Antibody Fv design against a betaproteobacterial acylphosphatase

The site on this acylphosphatase posed a problem of mixed chemistry. Glutamates and arginines lay among small hydrophobic patches on helices, strands and loops, so an antibody had to cover nonpolar surface while accommodating charges of both signs. All structures and changes in binding described here came from computational prediction, and none was measured experimentally.

Target sequence: MINTDETSLIVRHLRIHGLVQGVYYRQSMQEQAEALEVTGWVRNRLDSTVEAMVCGTPQALERLIEWSRSGPPAAVVSQVVVSEAEGRFSVFERLDTV

Starting Fv: VH: QVQLQESGAELMKPGASVKLSCKTSGYTSTTYIFEWLKQRPGHGLEWVGEIYLLFGLTKYNEKFKGRATFTADTSSNMAYMQLSSLTTEDSAIYYCARWHYLSGKLEHYWGQGTSVTVSS VL: DIVMTQSPSSLSVSAGEKVTLSCKSSQSGFDEDIGMNFVAWYQQKPGQAPKLLIYGATRHTSGVPDRFTGSGSGTDFTLTISSVQAEDLAVYYCQNDSAESMTFGAGTKLELK

Here is the predicted structure of the unmutated complex.
């Protein structure tokens, strides 16, 4: 059987700007992603941004990206830059800062 | 075969609260989004909000925020909507619905609706 | 809120005719981050719950006959029924189904002569 579920999944790269580190952004995104069955990863960057790779259905990613524009209560998000990406992921994880 | 069964019709007075339920059977997906929708005669459809059963996350249409409350019981595959401070404008059919990706296609399963009538 | 405006409000046609239903949104239905229009079409037959026919402006759900075609982009969307059947008697709703909107049009009632 052809796995048509994989053909419906898309991948996006996110770079989140603003006051977004030290405000539980990564943990909060992980919780949102798990609720939406989105896989991928999130990490802090040394330039003070948050970076993520997200894989899921178009509807799930639209919801996650919309959430990411606000983030957790303590965050002040100024911009979310979204670009096309590729990748395969089994879970959603938090990665070390780079 | 996925089925959503909603609770029975409600006759209510203004100012009261009502709690509606929606039970899913035949569903095997791990995607656990319940939506609630309102349809008044002659007024079309209106989204009330949604709940993610696995984590209890909710999102409400601002028109209903503060009056609608969603809860869920994942062990029984049940979702609930409580609507408070009822007015005659709340008289409507309320639907529950669920989203599901199956074989690369989006599916949207609906209950049969619960009629709520609010009259003095 | 994004307003979805449907036209006509109703129409009456003979079986076998081609029908085009219009839906205009007050803002673009296209999500540039996802690369998809977040516009859906529903069919509601008398006495029944609505049924999703089309999502992403053009994509069928399971079991939707090929005579139903969703099209459009930007702010203008259409549902075309290439050869109307007796069972197509219904009200058709369009919807912006993005998380920030979730708004429906007022519907188009399709009647058969």
């Amino acid at each position: 059987m052809i796995n048509t579920d994989e053909t419906s999944l898309i991948v996006r790269h996110l770079r989140i700007h603003g006051l977004v580190q030290g405000v539980y952004y990564r943990q909060s995104m992980q919780e949102q992603a798990e609720a939406l069955e989105v896989t991928g990863w999130v990490r802090n960057r040394l330039d003070s941004t948050v970076e993520a790779m997200v894989c899921g259905t178009p509807q799930a990613l639209e919801r996650l990206i919309e959430w990411s524009r606000s983030g957790p209560p303590a965050a002040v998000v100024s911009q979310v830059v979204v670009s096309e990406a590729e990748g395969r992921f089994s879970v959603f994880e938090r990665l070390d800062t780079v | 075969q996925v089925q959503l069964q909603e609770s029975g019709a409600e006759l209510m007075k203004p100012g009261a609260s009502v709690k509606l339920s929606c039970k899913t059977s035949g569903y095997t997906s791990t995607t656990y989004i319940f939506e609630w929708l309102k349809q008044r005669p002659g007024h079309g459809l209106e989204w009330v909000g949604e709940i993610y059963l696995l984590f209890g996350l909710t999102k409400y249409n601002e028109k209903f925020k503060g009056r609608a409350t969603f809860t869920a019981d994942t062990s029984s595959n049940m979702a609930y909507m409580q609507l408070s401070s009822l007015t005659t404008e709340d008289s409507a059919i309320y639907y529950c619905a669920r989203w599901h990706y199956l074989s690369g296609k989006l599916e949207h399963y609906w209950g049969q609706g619960t009629s709520v009538t609010v009259s003095s | 809120d994004i307003v979805m405006t449907q036209s006509p409000s109703s129409l009456s046609v003979s079986a076998g005719e081609k029908v085009t239903l219009s839906c205009k949104s007050s803002q673009s239905g296209f999500d540039e981050d996802i690369g998809m229009n977040f516009v859906a079409w529903y069919q509601q037959k008398p006495g029944q719950a609505p049924k999703l026919l089309i999502y992403g402006a053009t994509r069928h759900t399971s079991g939707v006959p090929d005579r139903f075609t969703g099209s459009g982009s930007g702010t203008d969307f259409t549902l075309t029924i290439s050869s109307v059947q007796a069972e197509d008697l219904a009200v058709y709703y369009c919807q912006n189904d993005s998380a920030e909107s979730m708004t429906f049009g007022a519907g188009t009632k399709l009647e058969l002569k």

Residues marked HC or LC belong to the antibody's heavy or light chain, and all others to the target. Numbering is sequential along each chain. Each candidate was compared with the parent sequence, meaning the best design up to that point.

In the starting model, HC E50 formed a salt bridge with target R63, HC Y52 and HC F55 rested against target A35, and HC Y101 lay against target T57 and Q59. LC CDR1 reached from the helix carrying target E62 to the neighbouring strands.

The first candidate, LC F38L, scored far below the starting sequence. The CDR1 phenylalanine had packed against target Q59 and E62, and with leucine the model could not place the antibody reliably. The flat ring probably covered this stretch of helix in a way that a smaller, branched side chain could not.

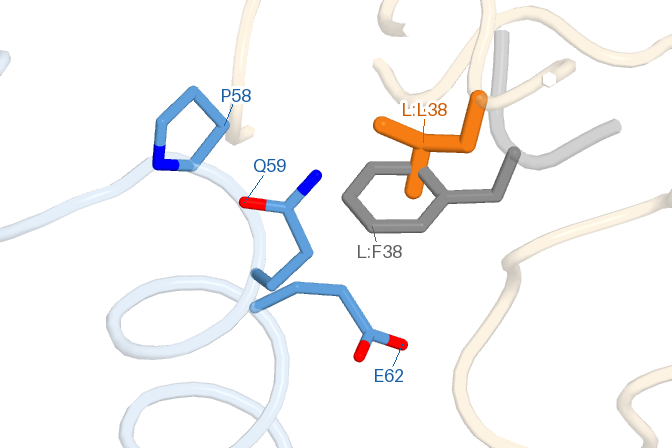
LC F38L beside target P58, Q59 and E62, with the old side chain in gray, the new one in orange and target residues in blue. Here and below, any dashes link polar atoms that lie close in one sampled model; the text follows the consensus of the predictions, so the two can differ.

With HC T30N, T31S, Y32L and G104K together, predicted affinity increased. In CDR1, HC N30 and HC S31 turned glancing contacts with target E37 into packing and hydrogen bonds involving backbone. HC L32 made a main-chain hydrogen bond with target A35, where tyrosine had had no stable partner, and HC K104 in CDR3 paired its backbone with that of target T7. HC Y101 also left target T57, gaining contact with L36 and a hydrogen bond to R63. The loops seemed better seated, although no single mutation could be credited. This became the parent sequence.

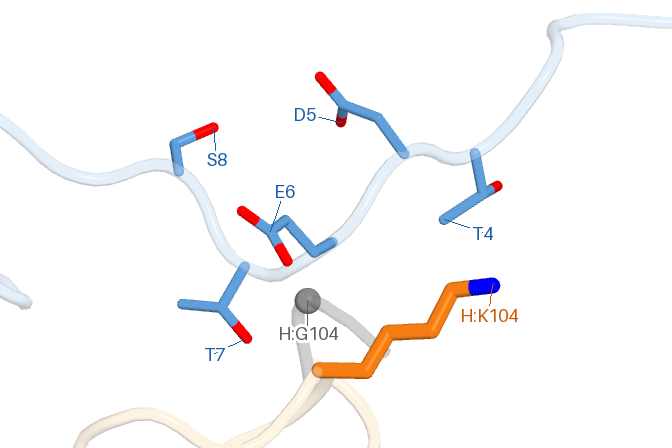
HC G104K beside target T4, D5, E6, T7 and S8.

LC F38L, repeated on this background, caused a large decrease in predicted affinity. Phenylalanine had spanned target P58, Q59 and E62, whereas leucine reached only E62. HC Y101 also lost its packing on target L36 and Q59, suggesting that the ring helped position both chains.

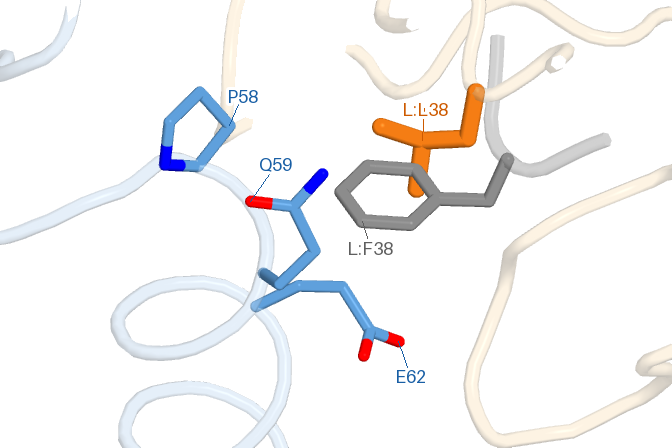
LC F38L with target P58, Q59 and E62.

The pair HC L102T and LC D31S was far inferior by the score. Serine replaced a like-charge approach to target E62 with a hydrogen bond, which looked favorable in isolation. However, the shorter threonine only grazed target E37, where leucine had packed, and HC N30 lost its hold on that residue too. The heavy-chain losses may have outweighed any electrostatic relief.

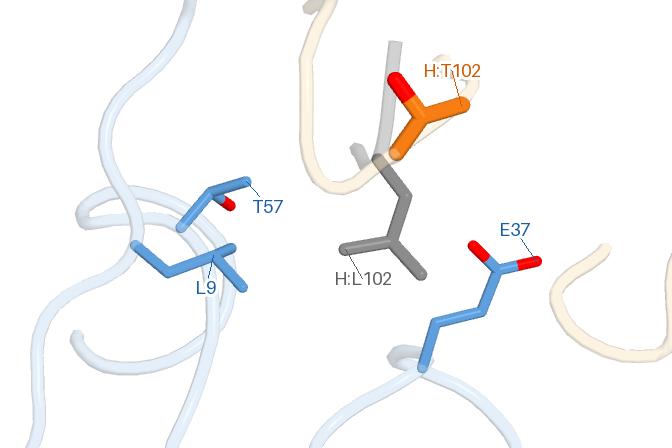
HC L102T near target L9, E37 and T57.

Combining HC Y101E and K105R gave a candidate expected to be a much weaker binder. No dependable binding mode emerged. HC K105 had only brushed target T7, while HC Y101 had packed among target L36, Q59, A60 and R63. Exchanging that ring for a carboxylate near target E37 was the likelier cause, though the mutations were not separated.

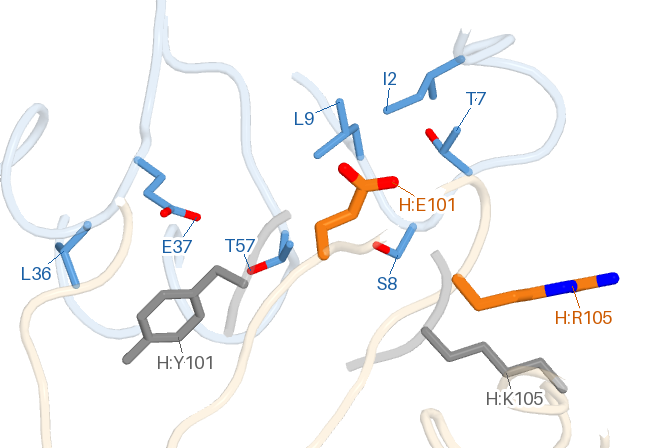
HC Y101E and K105R with target I2, T7, S8, L9, L36, E37 and T57.

LC A99V scored below the parent sequence. This CDR3 position kept its backbone hydrogen bond to target E62, but its packing moved from target R63 and E66 to E62 and R63. HC K104 also lost its bonds to target T7. The branched valine may have nudged the antibody out of register.

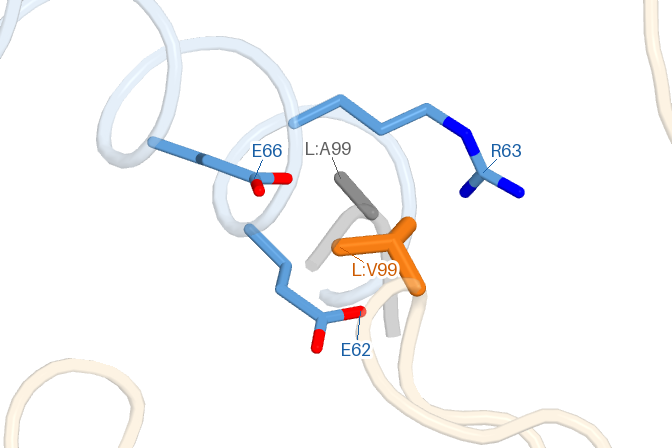
LC A99V against target E62, R63 and E66.

Predicted affinity decreased with HC Y101S. Serine made a hydrogen bond to target E37 but gave up the ring's packing and its bond to target R63, and HC N30 came away from E37. A small polar group apparently could not make up for the lost surface.

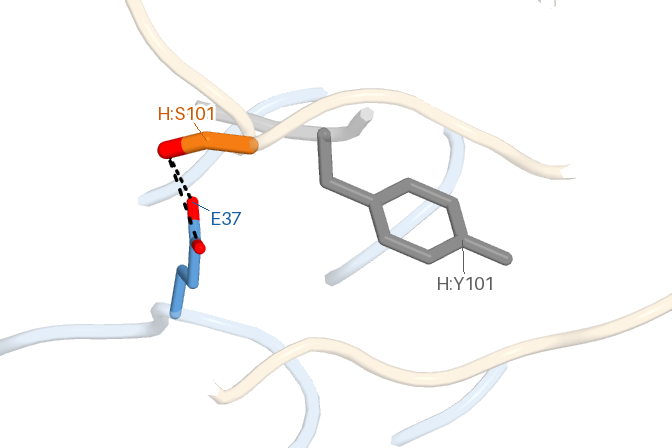
HC Y101S near target E37, with the old binder laid onto the new pose.

A candidate carrying HC L102Y and LC D33Q, F38K and D97N scored far below the parent sequence. Its placement on the target was uncertain. The mutations removed the acid that had paired with target R69 (LC D33), the ring over target P58, Q59 and E62 (LC F38), and the leucine against target E37. LC D97 had made no lasting contact. The earlier results pointed to the ring as one probable cause.

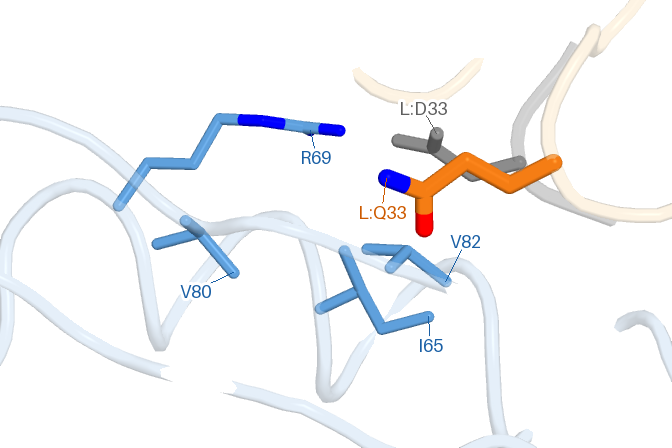
LC D33Q with target I65, R69, V80 and V82, the variant laid onto the earlier design's pose.

HC N30T with LC D33L lowered predicted affinity sharply. The restored threonine bonded to the backbone of target E34 instead of engaging E37. Leucine kept the backbone hydrogen bond to target R12 and the packing on V82, but could form no salt bridge with R69. Either loss could have mattered.

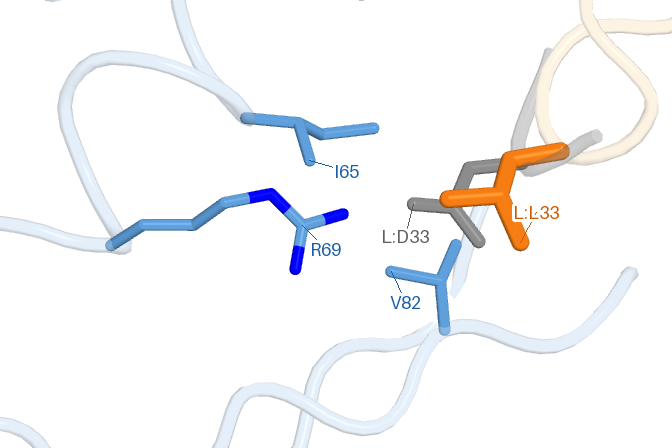
LC D33L beside target I65, R69 and V82.

HC S31H together with LC I34E was also far inferior by the score. The model found no convincing arrangement for the complex. Histidine added bulk where serine had fitted against target E37. Glutamate put a charge where isoleucine had nestled among target I10, P58, L61 and E62, and burying an acid in that largely hydrophobic patch was probably costly.

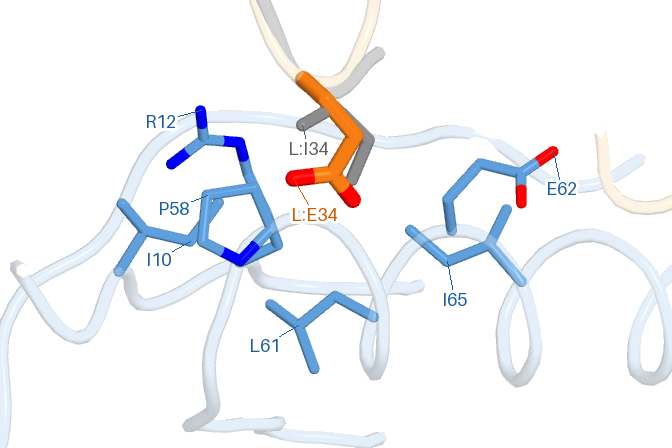
LC I34E with target I10, R12, P58, L61, E62 and I65, the variant laid onto the earlier design's pose.

HC Y101N was expected to bind much more weakly than the parent sequence. The new residue contacted target E37 and T57, leaving the tyrosine's site among L36, Q59, A60 and R63. Despite some gains elsewhere, the salt bridge between HC E35 and target R63 disappeared, as did the HC N30 contacts with E37. As with serine, a short polar side chain seemed a poor substitute for the ring.

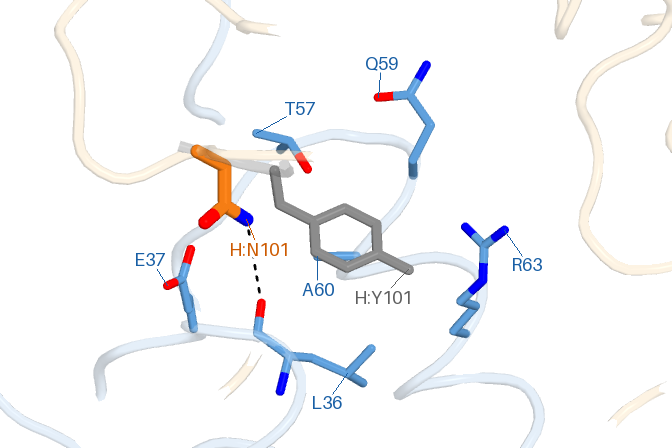
HC Y101N with target L36, E37, T57, Q59, A60 and R63.

For HC S29H plus LC D33H, predicted affinity decreased. The heavy-chain histidine lost serine's hydrogen bond to target E37, and HC N30 disengaged as well. The light-chain histidine retained the contacts with target R12 and V82 but not the salt bridge to R69. Both sites were again disturbed at once, so their contributions remained entangled.

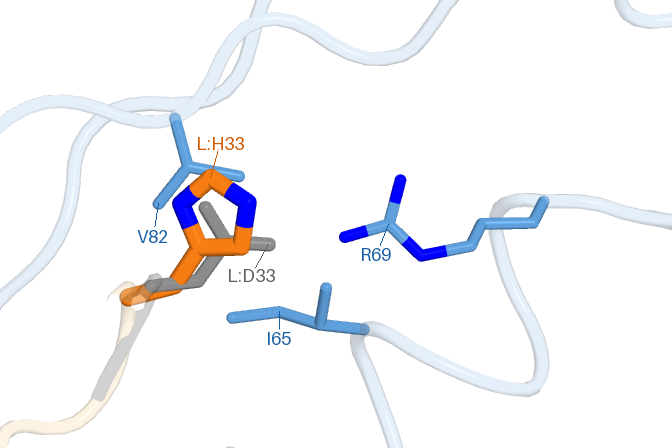
LC D33H beside target I65, R69 and V82.

HC L54G and L57T, both in CDR2, were together superior by the score. HC position 54 had no persistent target contact before or after, and HC position 57 only skimmed target Q32 in either form, so the contacts did not explain the gain. Trimming peripheral leucines may have let the loop settle. Both mutations entered the parent sequence.

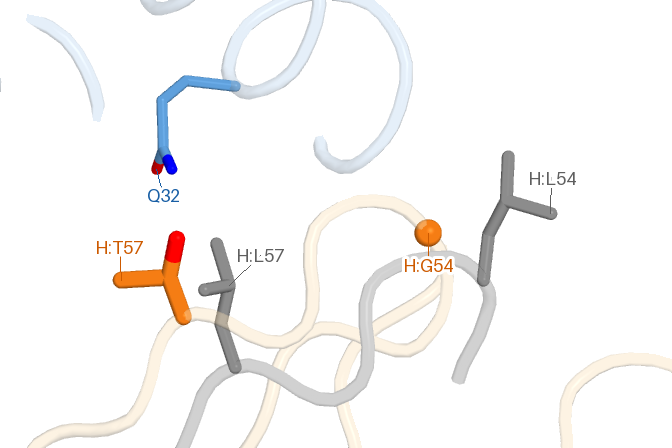
HC L57T and L54G near target Q32.

Predicted affinity fell steeply with HC I33E and Y101S plus LC F38H and Y55T. The antibody shifted on the target. HC E33 traded packing on target L36 for a salt bridge with R63, while HC E50 lost its own bridge to that arginine. HC S101 bonded to target E37, LC H38 contacted only E62, and the framework residue LC T55 bonded to Q59 but lost tyrosine's bond to T7. The new polar contacts apparently did not repay the lost aromatic packing.

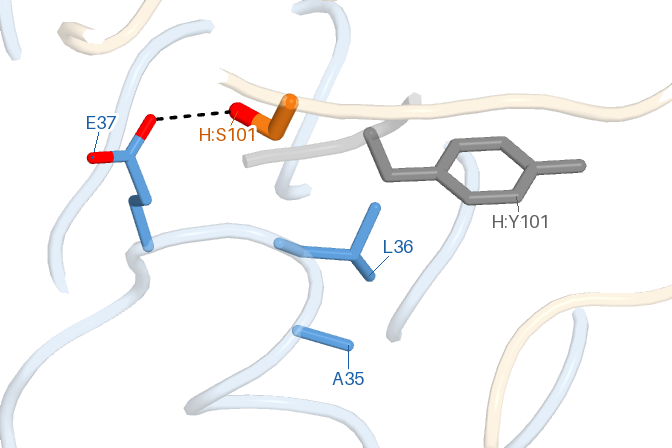
HC Y101S with target A35, L36 and E37, the old binder laid onto the new pose.

LC I34L scored far below the parent sequence. Leucine kept the contacts with target I10, R12, L61 and E62 but exchanged P58 for I65. Across the interface, HC L32 and HC Y52 released target A35, and HC Y101 no longer packed on R63. Because the two residues are isomers, the result suggested that shape mattered here beyond hydrophobicity.

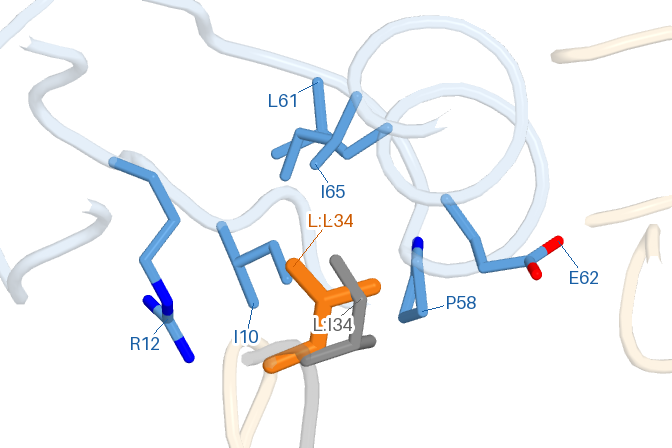
LC I34L among target I10, R12, P58, L61, E62 and I65.

The combination of HC L32V, W99E and L102F with LC R59K was expected to be a weaker binder. Valine lost the backbone bond and packing with target A35. HC F102 spread onto target L36, A60 and R63 while HC Y101 lost L36 and A60, suggesting that the rings competed for one surface. The other two positions made marginal contact at most.

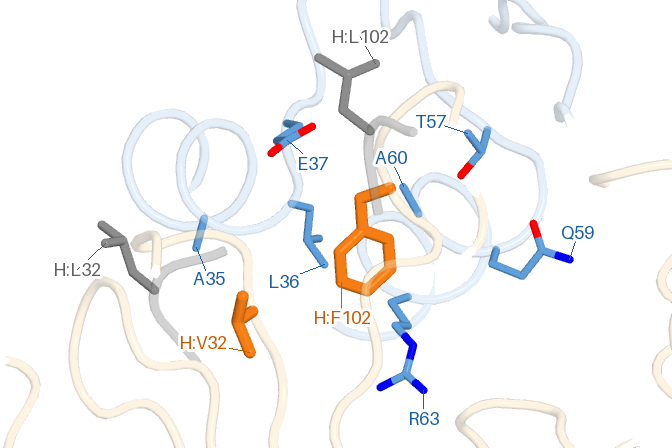
HC L102F and L32V with target A35, L36, E37, T57, Q59, A60 and R63.

LC E100K increased predicted affinity. The CDR3 glutamate had packed against target E66, bringing like charges together, and lysine kept the packing without that conflict. No salt bridge appeared, so relief of repulsion was the simplest explanation. The mutation was carried into the parent sequence.

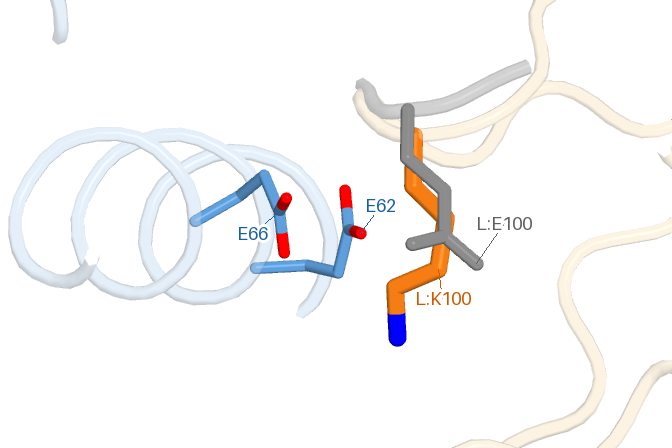
LC E100K beside target E62 and E66.

LC R59K with S98D was inferior by the score. Lysine in CDR2 packed on target D5, which arginine had only grazed. Aspartate in CDR3 pressed a negative charge against target E62, where serine had made little contact, and this repulsion was the more plausible liability.

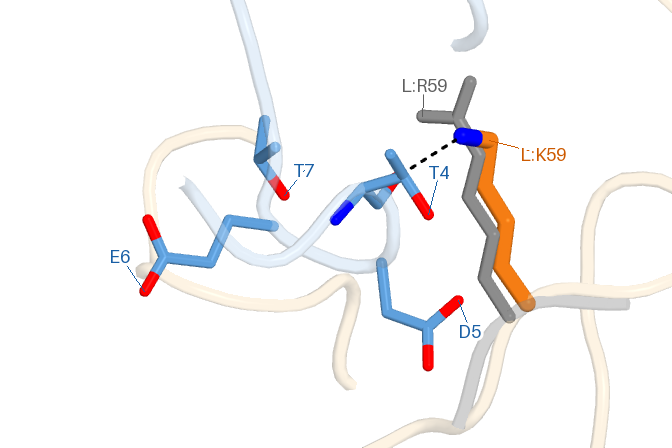
LC R59K near target T4, D5, E6 and T7.

The best design overall combined HC T30N, T31S, Y32L, L54G, L57T and G104K with LC E100K. It scored far above the starting Fv, and its interface was predicted with confidence.

Final Fv: VH: QVQLQESGAELMKPGASVKLSCKTSGYTSNSLIFEWLKQRPGHGLEWVGEIYLGFGTTKYNEKFKGRATFTADTSSNMAYMQLSSLTTEDSAIYYCARWHYLSKKLEHYWGQGTSVTVSS VL: DIVMTQSPSSLSVSAGEKVTLSCKSSQSGFDEDIGMNFVAWYQQKPGQAPKLLIYGATRHTSGVPDRFTGSGSGTDFTLTISSVQAEDLAVYYCQNDSAKSMTFGAGTKLELK

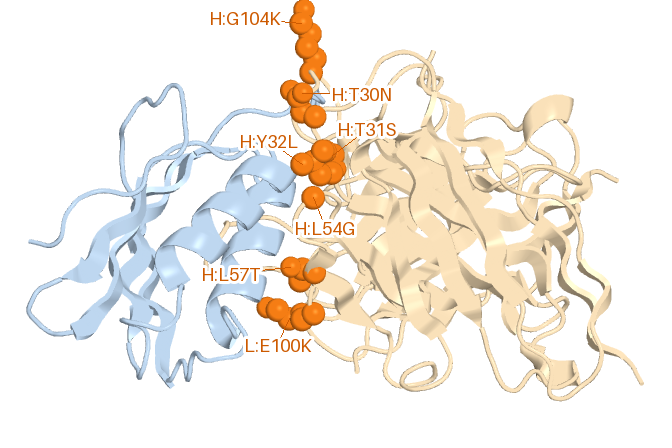
The final complex, with the target in pale blue, the binder in pale orange and side chains that differ from the start as orange spheres.

The predictions favored an interface built on three closely fitted side chains: tyrosine at HC 101 among target L36, Q59, A60 and R63, phenylalanine at LC 38 over target P58, Q59 and E62, and isoleucine at LC 34 against target I10, P58 and L61. Alanine was preferred to valine at LC 99, and lysine to glutamate at LC 100 beside target E66. Less certainly, since they were not tested singly, the favored designs had HC CDR1 hydrogen-bonded to target A35 and E37, leucine at HC 102, the HC 104 backbone paired with target T7, and smaller residues at HC 54 and 57. They also kept acids at HC 35 and 50 for target R63 and at LC 33 for target R69. The changes to avoid, by these predictions, were shrinking either central ring, reshaping or charging LC 34, and adding acids beside the target's glutamates.